# A nanobody against a helix-turn-helix regulator

The target was a helix-turn-helix transcriptional regulator from Bacilli, possibly just one domain of the protein.

Target sequence: MIYQRIKKLADLNEVSIYRVERDSGLSNGAISKWGRTANQTPSSESLKKVADYFGVSVDFLLDSKQKNKVMK

Starting nanobody: QVQLVESGGGLVQSGDSLRLSCTASGRSISDYFLGWYRQAPGKRRELVADITVRGRIYYADSVKGRFTISRDNTKDTVYLQMNSLKPEDTAVYYCNAVNFEELVSYWGKGTQVTVSS

Modelled complex:
């Protein structure tokens, strides 16, 4: 799931999901809702904002080969 | 491997300025998310400022308007300009560099900043 991928990246930089939301320009709680609701799909705009924050591509965030996990 | 070396710390008086530098060796940091953290005695390490690969900047509320982060990719260096220093800014300051696509994170050993009243 996209939430777990984002959480893994945030943990690598020792930042909270709240910080990622704030610095990506998302509303407070936006990313957390993705983790609580199985059918909650982030918009393309929201994904682009998160990708830009981490310096990765949207495809990297959505990489189906990793299936809800960030691999080494 | 990336090695990070901080410099520029020291003992200063309240109201003074310092500029911290963190230079990477081993490889270019142009694709790295860079940050400055600090840890005061008896406290948890806290984020002070960071700058993304694309140049978006974050500051902790306690330092906004006083501190400025910048990067010089040609020198593989990240800076923290600290103006109007307060005793509350006293801490060991650590540099951090992260590449999220490679899933690697590096930390420096830290540099002491002490601000006397």
């Amino acid at each position: 799931m996209i939430y777990q991928r984002i959480k893994k990246l945030a943990d690598l930089n020792e930042v909270s999901i709240y910080r990622v939301e704030r610095d990506s320009g998302l509303s407070n709680g936006a990313i957390s809702k993705w983790g609580r609701t199985a059918n909650q799909t982030p918009s393309s705009e929201s994904l682009k904002k998160v990708a830009d924050y981490f310096g990765v591509s949207v495809d990297f965030l959505l990489d189906s080969k990793q299936k809800n996990k960030v691999m080494k | 491997q990336v090695q990070l070396v901080e410099s520029g710390g020291g003992l200063v008086q309240s109201g003074d300025s310092l500029r911290l530098s963190c230079t990477a060796s081993g490889r270019s940091i142009s694709d790295y998310f860079l940050g400055w953290y600090r840890q005061a005695p008896g406290k948890r390490r806290e984020l002070v400022a960071d700058i993304t690969v694309r140049g978006r900047i974050y500051y902790a509320d306690s330092v906004k308007g006083r501190f400025t982060i910048s990067r010089d990719n040609t020198k593989d260096t990240v800076y923290l300009q600290m103006n109007s220093l307060k005793p509350e800014d006293t801490a060991v300051y650590y540099c951090n560099a992260v590449n999220f696509e490679e899933l690697v994170s590096y930390w420096g050993k830290g540099t002491q900043v002490t601000v006397s009243s």

The site took in the target's helical Lys8, Leu9, Leu12 and Asn13, the Glu14–Val15 loop, and helical Arg19, Arg22 and Asp23, along with Asp52 through Ser57 and Phe60. Numbering runs sequentially along each chain, without an antibody scheme. Every structure and outcome here was computed, and none was tested at the bench. The starting nanobody, the first incumbent, had no reliable modelled pose.

## The three CDR loops

In round 1, with Leu103→Phe in CDR3, predicted binding appeared unaffected. Neither hydrophobic side chain came with a reliable pose, so there were no contacts to compare, and the incumbent stayed.

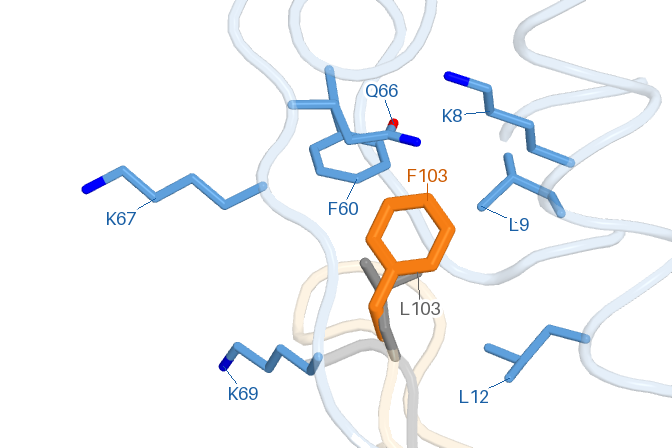
Leu103→Phe near target Lys8, Leu9, Leu12 and Phe60, with the old side chain gray, the new one orange and target residues blue. Throughout, dashed lines are the polar contacts of just the one model drawn; the text counts only contacts that most of the models share.

Round 2 paired Tyr58→Leu in CDR2 with Val104→Thr in CDR3, for a predicted loss of affinity. One replacement removed an aromatic ring and the other added polarity, but without a settled pose neither could be blamed. Both were dropped.

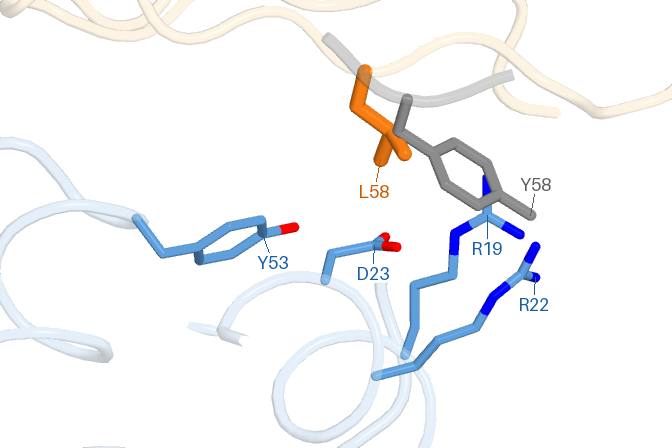
Tyr58→Leu beside target Arg19, Arg22, Asp23 and Tyr53.

Round 3 tried Tyr58→Glu alone, which made the nanobody a worse predicted binder. This suggested that tyrosine suited the position better than a carboxylate, though no dependable contacts showed why. Tyr58 stayed.

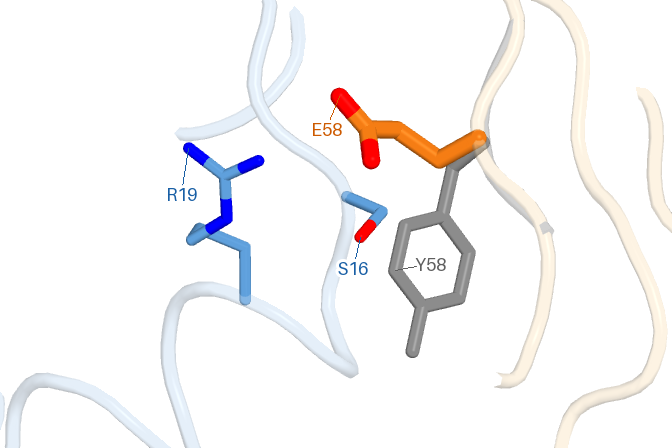
Tyr58→Glu near target Ser16 and Arg19, with the old binder laid onto the new pose.

With round 4's Val98→Asn and Phe100→Gly, both in CDR3, the binder was expected to hold the target less avidly. The discarded pair stripped hydrophobic surface from the loop, but the placement was too uncertain to confirm that as the cause.

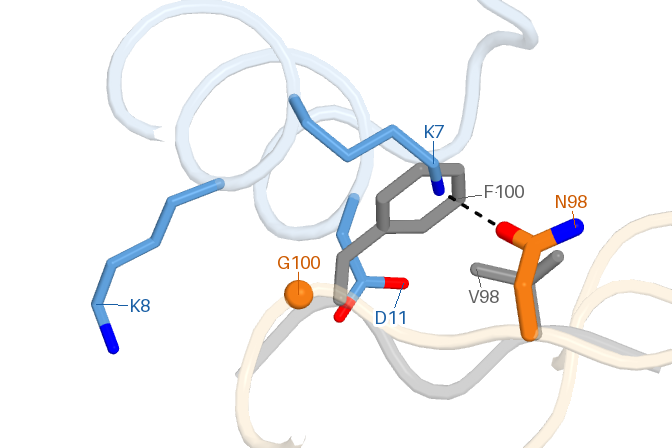
Val98→Asn and Phe100→Gly near target Lys7, Lys8 and Asp11.

In round 5, Val53→Ile in CDR2 left predicted binding about where it was. The extra methylene brought no defined interface, and it was not kept.

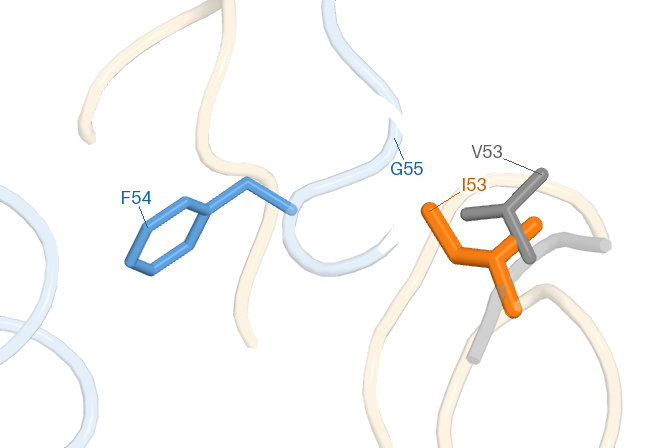
Val53→Ile near target Phe54 and Gly55.

Round 6 combined Phe33→Val in CDR1 with Arg54→Tyr in CDR2, and predicted affinity fell. The binder gave up a ring at one position and a positive charge at the other, with no trustworthy pose to say which mattered. The incumbent remained.

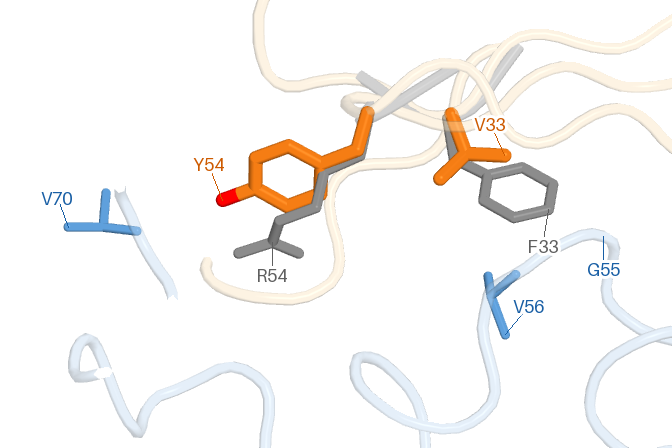
Phe33→Val and Arg54→Tyr near target Gly55, Val56 and Val70.

In round 7, Tyr58→Pro in CDR2 and Phe100→Met in CDR3 made for worse modelled binding and were set aside. Proline restricts the backbone and may have disturbed its strand, but again there were no firm contacts to go on.

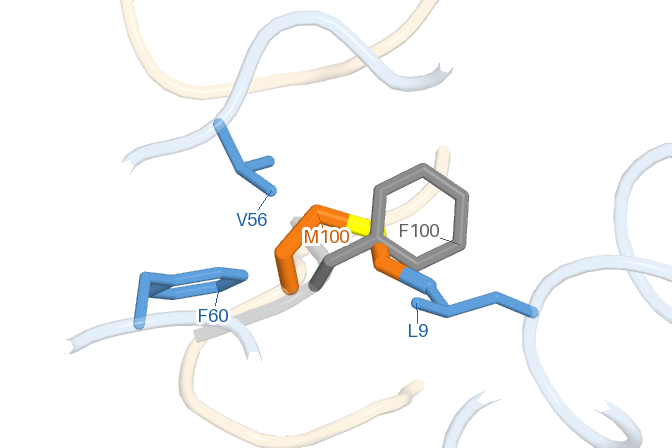
Phe100→Met near target Leu9, Val56 and Phe60.

With round 8's Asp50→Arg in CDR2 and Glu101→Gln in CDR3, the binder was predicted to bind more avidly. A credible pose emerged for the first time. Arg50 hydrogen-bonded to target Asn13 and Tyr53 and lay against the tyrosine, while Gln101 rested on target Val56 and Phe60. Arginine offers reach and donor groups, and a neutral amide is easier to bury than a carboxylate, so either replacement could have helped. The pair became the incumbent.

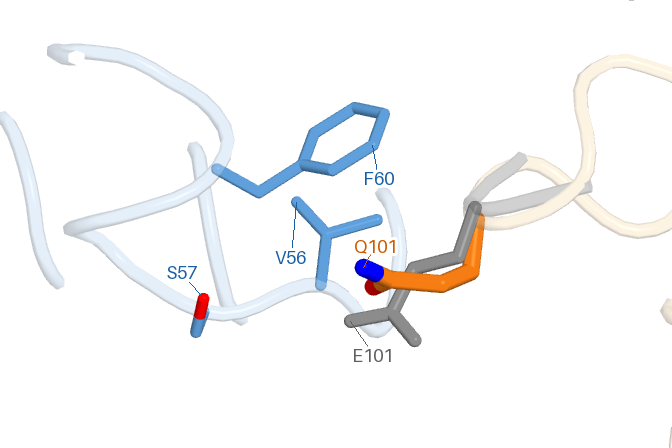
Glu101→Gln beside target Val56, Ser57 and Phe60.

## The surface around target Leu9 and Phe54

In round 9, with Val53→Ile and Leu103→Met together, predicted binding appeared diminished. Binder Val53 had made no lasting contact, and Leu103 had only grazed target Lys8, Leu9, Leu12 and Phe60. The variant lost its defined pose and was dropped.

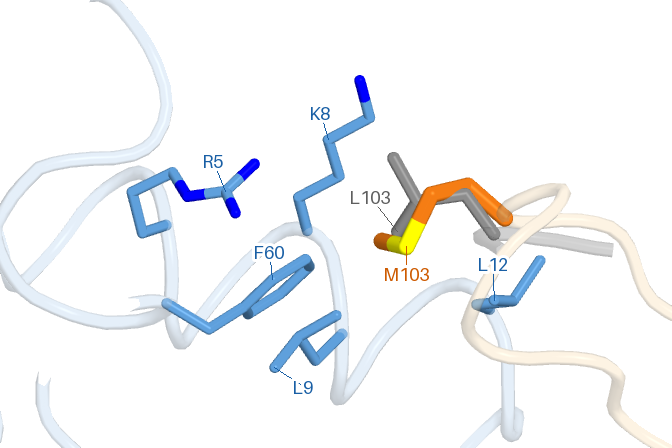
Leu103→Met near target Lys8, Leu9, Leu12 and Phe60, with the variant laid onto the earlier pose.

Round 10 tested Leu103→Met alone, for a predicted loss of affinity. Leucine's light contacts again gave way to an uncertain placement, so methionine was enough to cause a setback in this background. Such slight contacts did not explain why. Leu103 stayed.

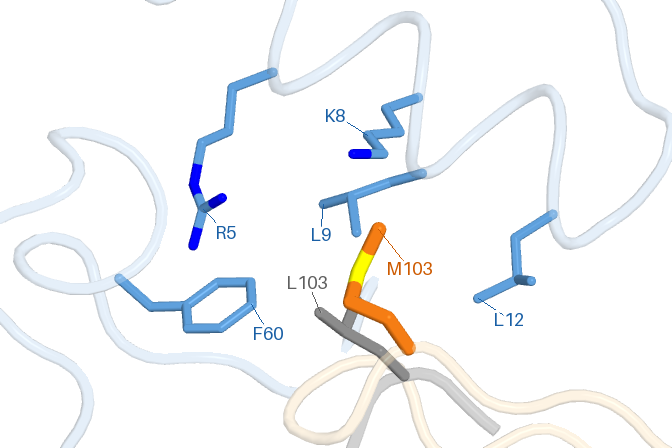
Leu103→Met near target Arg5, Lys8, Leu9, Leu12 and Phe60.

Round 11's Phe33→Tyr in CDR1 and Ser105→Tyr in CDR3 made the nanobody a far worse predicted binder. Phe33 had sat against target Phe54 and Gly55, and Ser105 against target Leu12. Afterwards no reliable pose remained. An added hydroxyl at the first position or a whole ring at the second may have crowded the interface, and both were rejected.

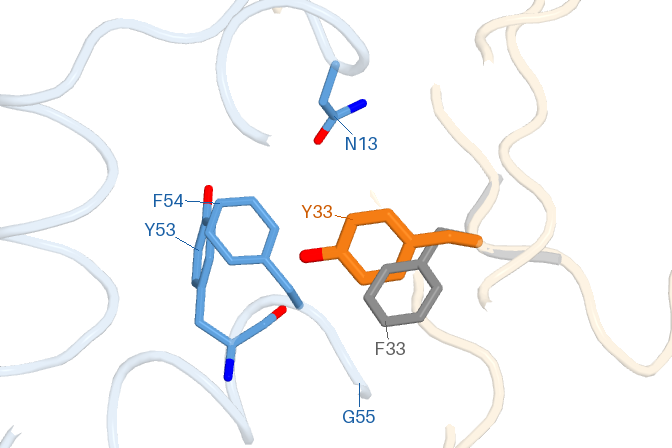
Phe33→Tyr near target Asn13, Tyr53, Phe54 and Gly55, with the variant laid onto the earlier pose.

With round 12's Phe100→Asn and Leu103→Met, the binder was expected to bind far more avidly. Phe100 had leaned on target Leu9, Asn13 and Phe54. Asn100 still touched Leu9 and Phe54, and it added hydrogen bonds to Asn13 and the Phe54 backbone. Met103 now settled against target Lys8, Leu9, Leu12 and Phe60. Elsewhere, binder Gln101 gained a hydrogen bond to the target's Ser57 backbone, while binder Tyr37 lost one to Asn13.

Since methionine alone had fared worse, the gain seemed to need Asn100, perhaps because a small amide satisfied polar groups that a ring could only cover. Asn100 was never tested alone, so methionine's share remained unknown. Both entered the incumbent.

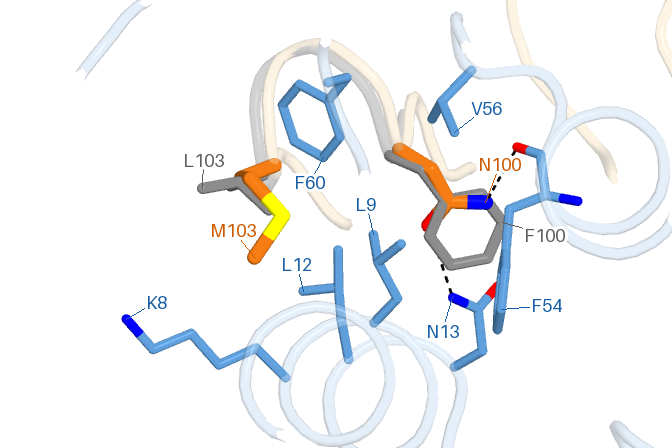
Phe100→Asn and Leu103→Met among target Lys8, Leu9, Leu12, Asn13, Phe54 and Phe60.

## Target Arg19 and the Gly55–Ser57 loop

In round 13, with Tyr59→Trp in CDR2 and Gln101→Leu in CDR3, predicted binding weakened. Tyr59 had only brushed target Arg19, whereas Trp59 hydrogen-bonded to it through the binder's backbone. Leu101 kept glutamine's contacts with target Val56 and Phe60 but lost the bond to the Ser57 backbone. That missing bond was a plausible cause, though not isolated, and the incumbent stood.

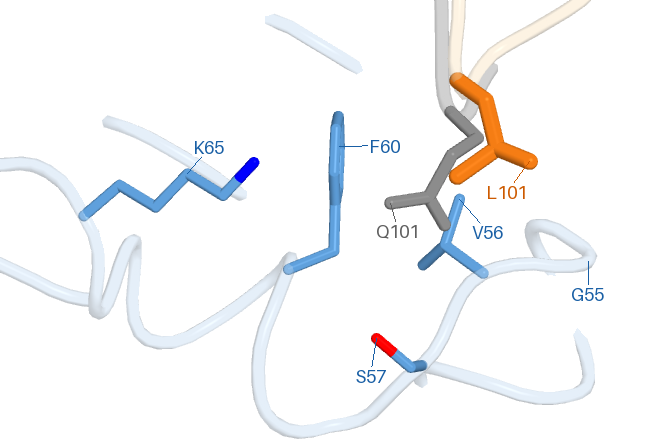
Gln101→Leu beside target Gly55, Val56, Ser57 and Phe60.

Round 14 brought Asn100→Ile and Gln101→Met, and a large predicted loss of affinity. The two amides had hydrogen-bonded to target Asn13 and the backbones of Phe54 and Ser57. Neither hydrophobic side chain could reproduce those bonds, which probably explained why the pose became uncertain. Both amides stayed.

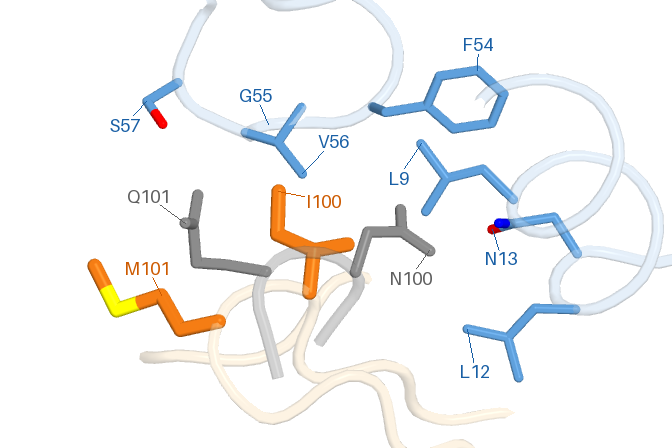
Asn100→Ile and Gln101→Met near target Leu9, Asn13, Phe54, Val56 and Ser57, with the variant laid onto the earlier pose.

Round 15's Arg50→Asp and Tyr58→Gly made modelled binding far worse. Asp50 formed a salt bridge with target Arg19 in place of arginine's hydrogen bonds to Asn13 and Tyr53. Tyr58 had covered target Asp23 and Tyr53, but glycine merely skimmed Arg19. Binder Arg56 picked up a hydrogen bond to the Asp23 backbone, while binder Phe33 came away from target Phe54. The new polar contacts apparently could not offset the losses, and the pair was discarded.

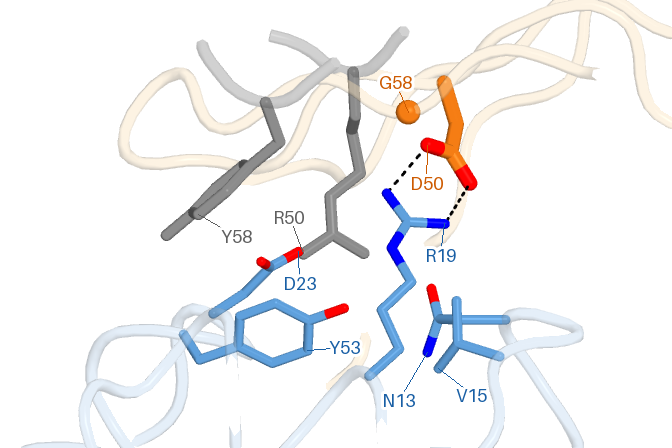
Arg50→Asp and Tyr58→Gly near target Asn13, Val15, Arg19, Asp23 and Tyr53.

With round 16's Asp31→Asn in CDR1, the binder was predicted to bind more avidly. Aspartate had made no consistent contact, whereas asparagine hydrogen-bonded to the backbone of target Gly55. An amide can donate to a backbone carbonyl and a carboxylate cannot, which likely accounted for the gain. Asn31 joined the incumbent.

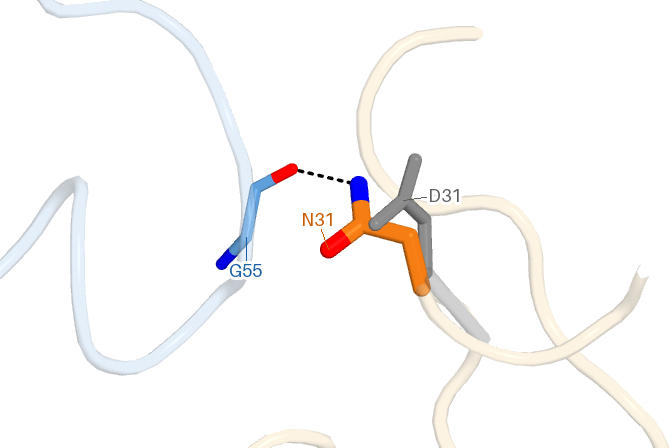
Asp31→Asn beside target Gly55, with the old binder laid onto the new pose.

In round 17, with Thr52→Val in CDR2 and Tyr106→Phe in CDR3, predicted binding appeared diminished. Val52 touched target Tyr53 just as threonine had, and binder position 106 made no lasting contact either way. Framework Leu47 lost touch with target Glu14, but the contacts did not show why removing two hydroxyls had that effect. Neither replacement was kept.

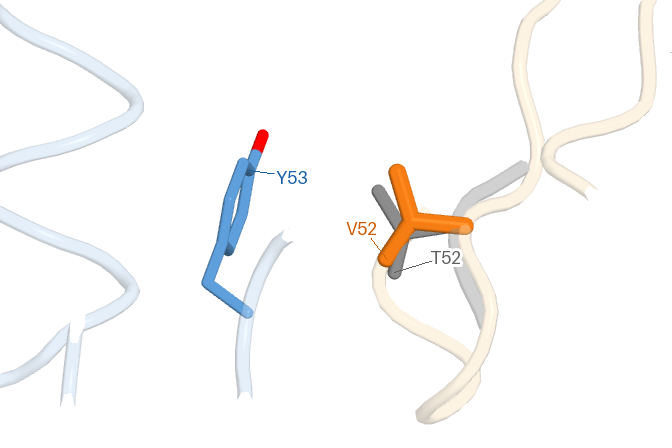
Thr52→Val beside target Tyr53.

## The whole interface

The best design was the round 16 incumbent, carrying Asp31→Asn, Asp50→Arg, Phe100→Asn, Glu101→Gln and Leu103→Met. It had a confidently modelled interface and far better predicted binding than the start.

Final nanobody: QVQLVESGGGLVQSGDSLRLSCTASGRSISNYFLGWYRQAPGKRRELVARITVRGRIYYADSVKGRFTISRDNTKDTVYLQMNSLKPEDTAVYYCNAVNNQEMVSYWGKGTQVTVSS

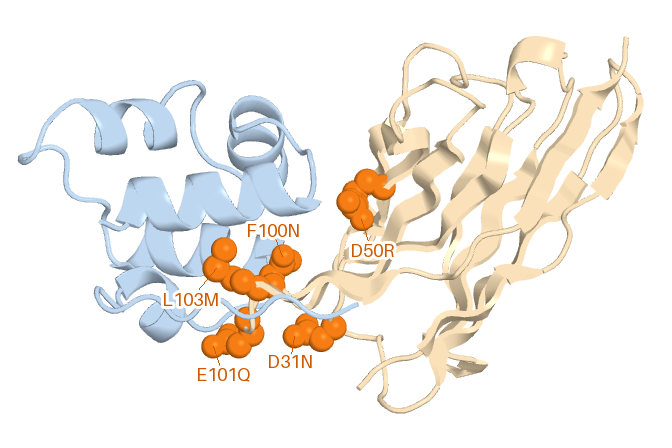
The final complex, with the target pale blue, the binder pale orange and side chains that differ from the start as orange spheres.

The predictions favored neutral amides along the target's Phe54–Ser57 backbone. Binder Asn31 reached Gly55, Asn100 reached Phe54 as well as Asn13, and Gln101 bonded to Ser57 while covering Val56 and Phe60. Beside them, binder Val98 met target Leu12 and Asn13, and Met103 met Lys8, Leu9 and Phe60, although methionine was favored only in company with Asn100.

Around target Asn13 and Tyr53, the models favored a long donor at binder position 50, where arginine finally bonded to the Asn13 backbone, flanked by Phe33, Thr52 and Tyr58. That tyrosine covered target Val15, Arg19 and Asp23 and hydrogen-bonded to Asp23 and Tyr53. Binder Arg56 formed a salt bridge with Asp23, and framework Tyr37 and Leu47 held Glu14. Binder Lys64 lay near target Arg19, a possible repulsion that was never probed.

The predictions argued against acids at binder positions 31, 50 and 101, trading the amides at 100 and 101 for hydrophobic residues, replacing Tyr58, and enlarging positions 33 and 105 together. Apart from Asp31→Asn and Tyr58→Glu, those lessons rested on paired replacements and were less certain for any single position.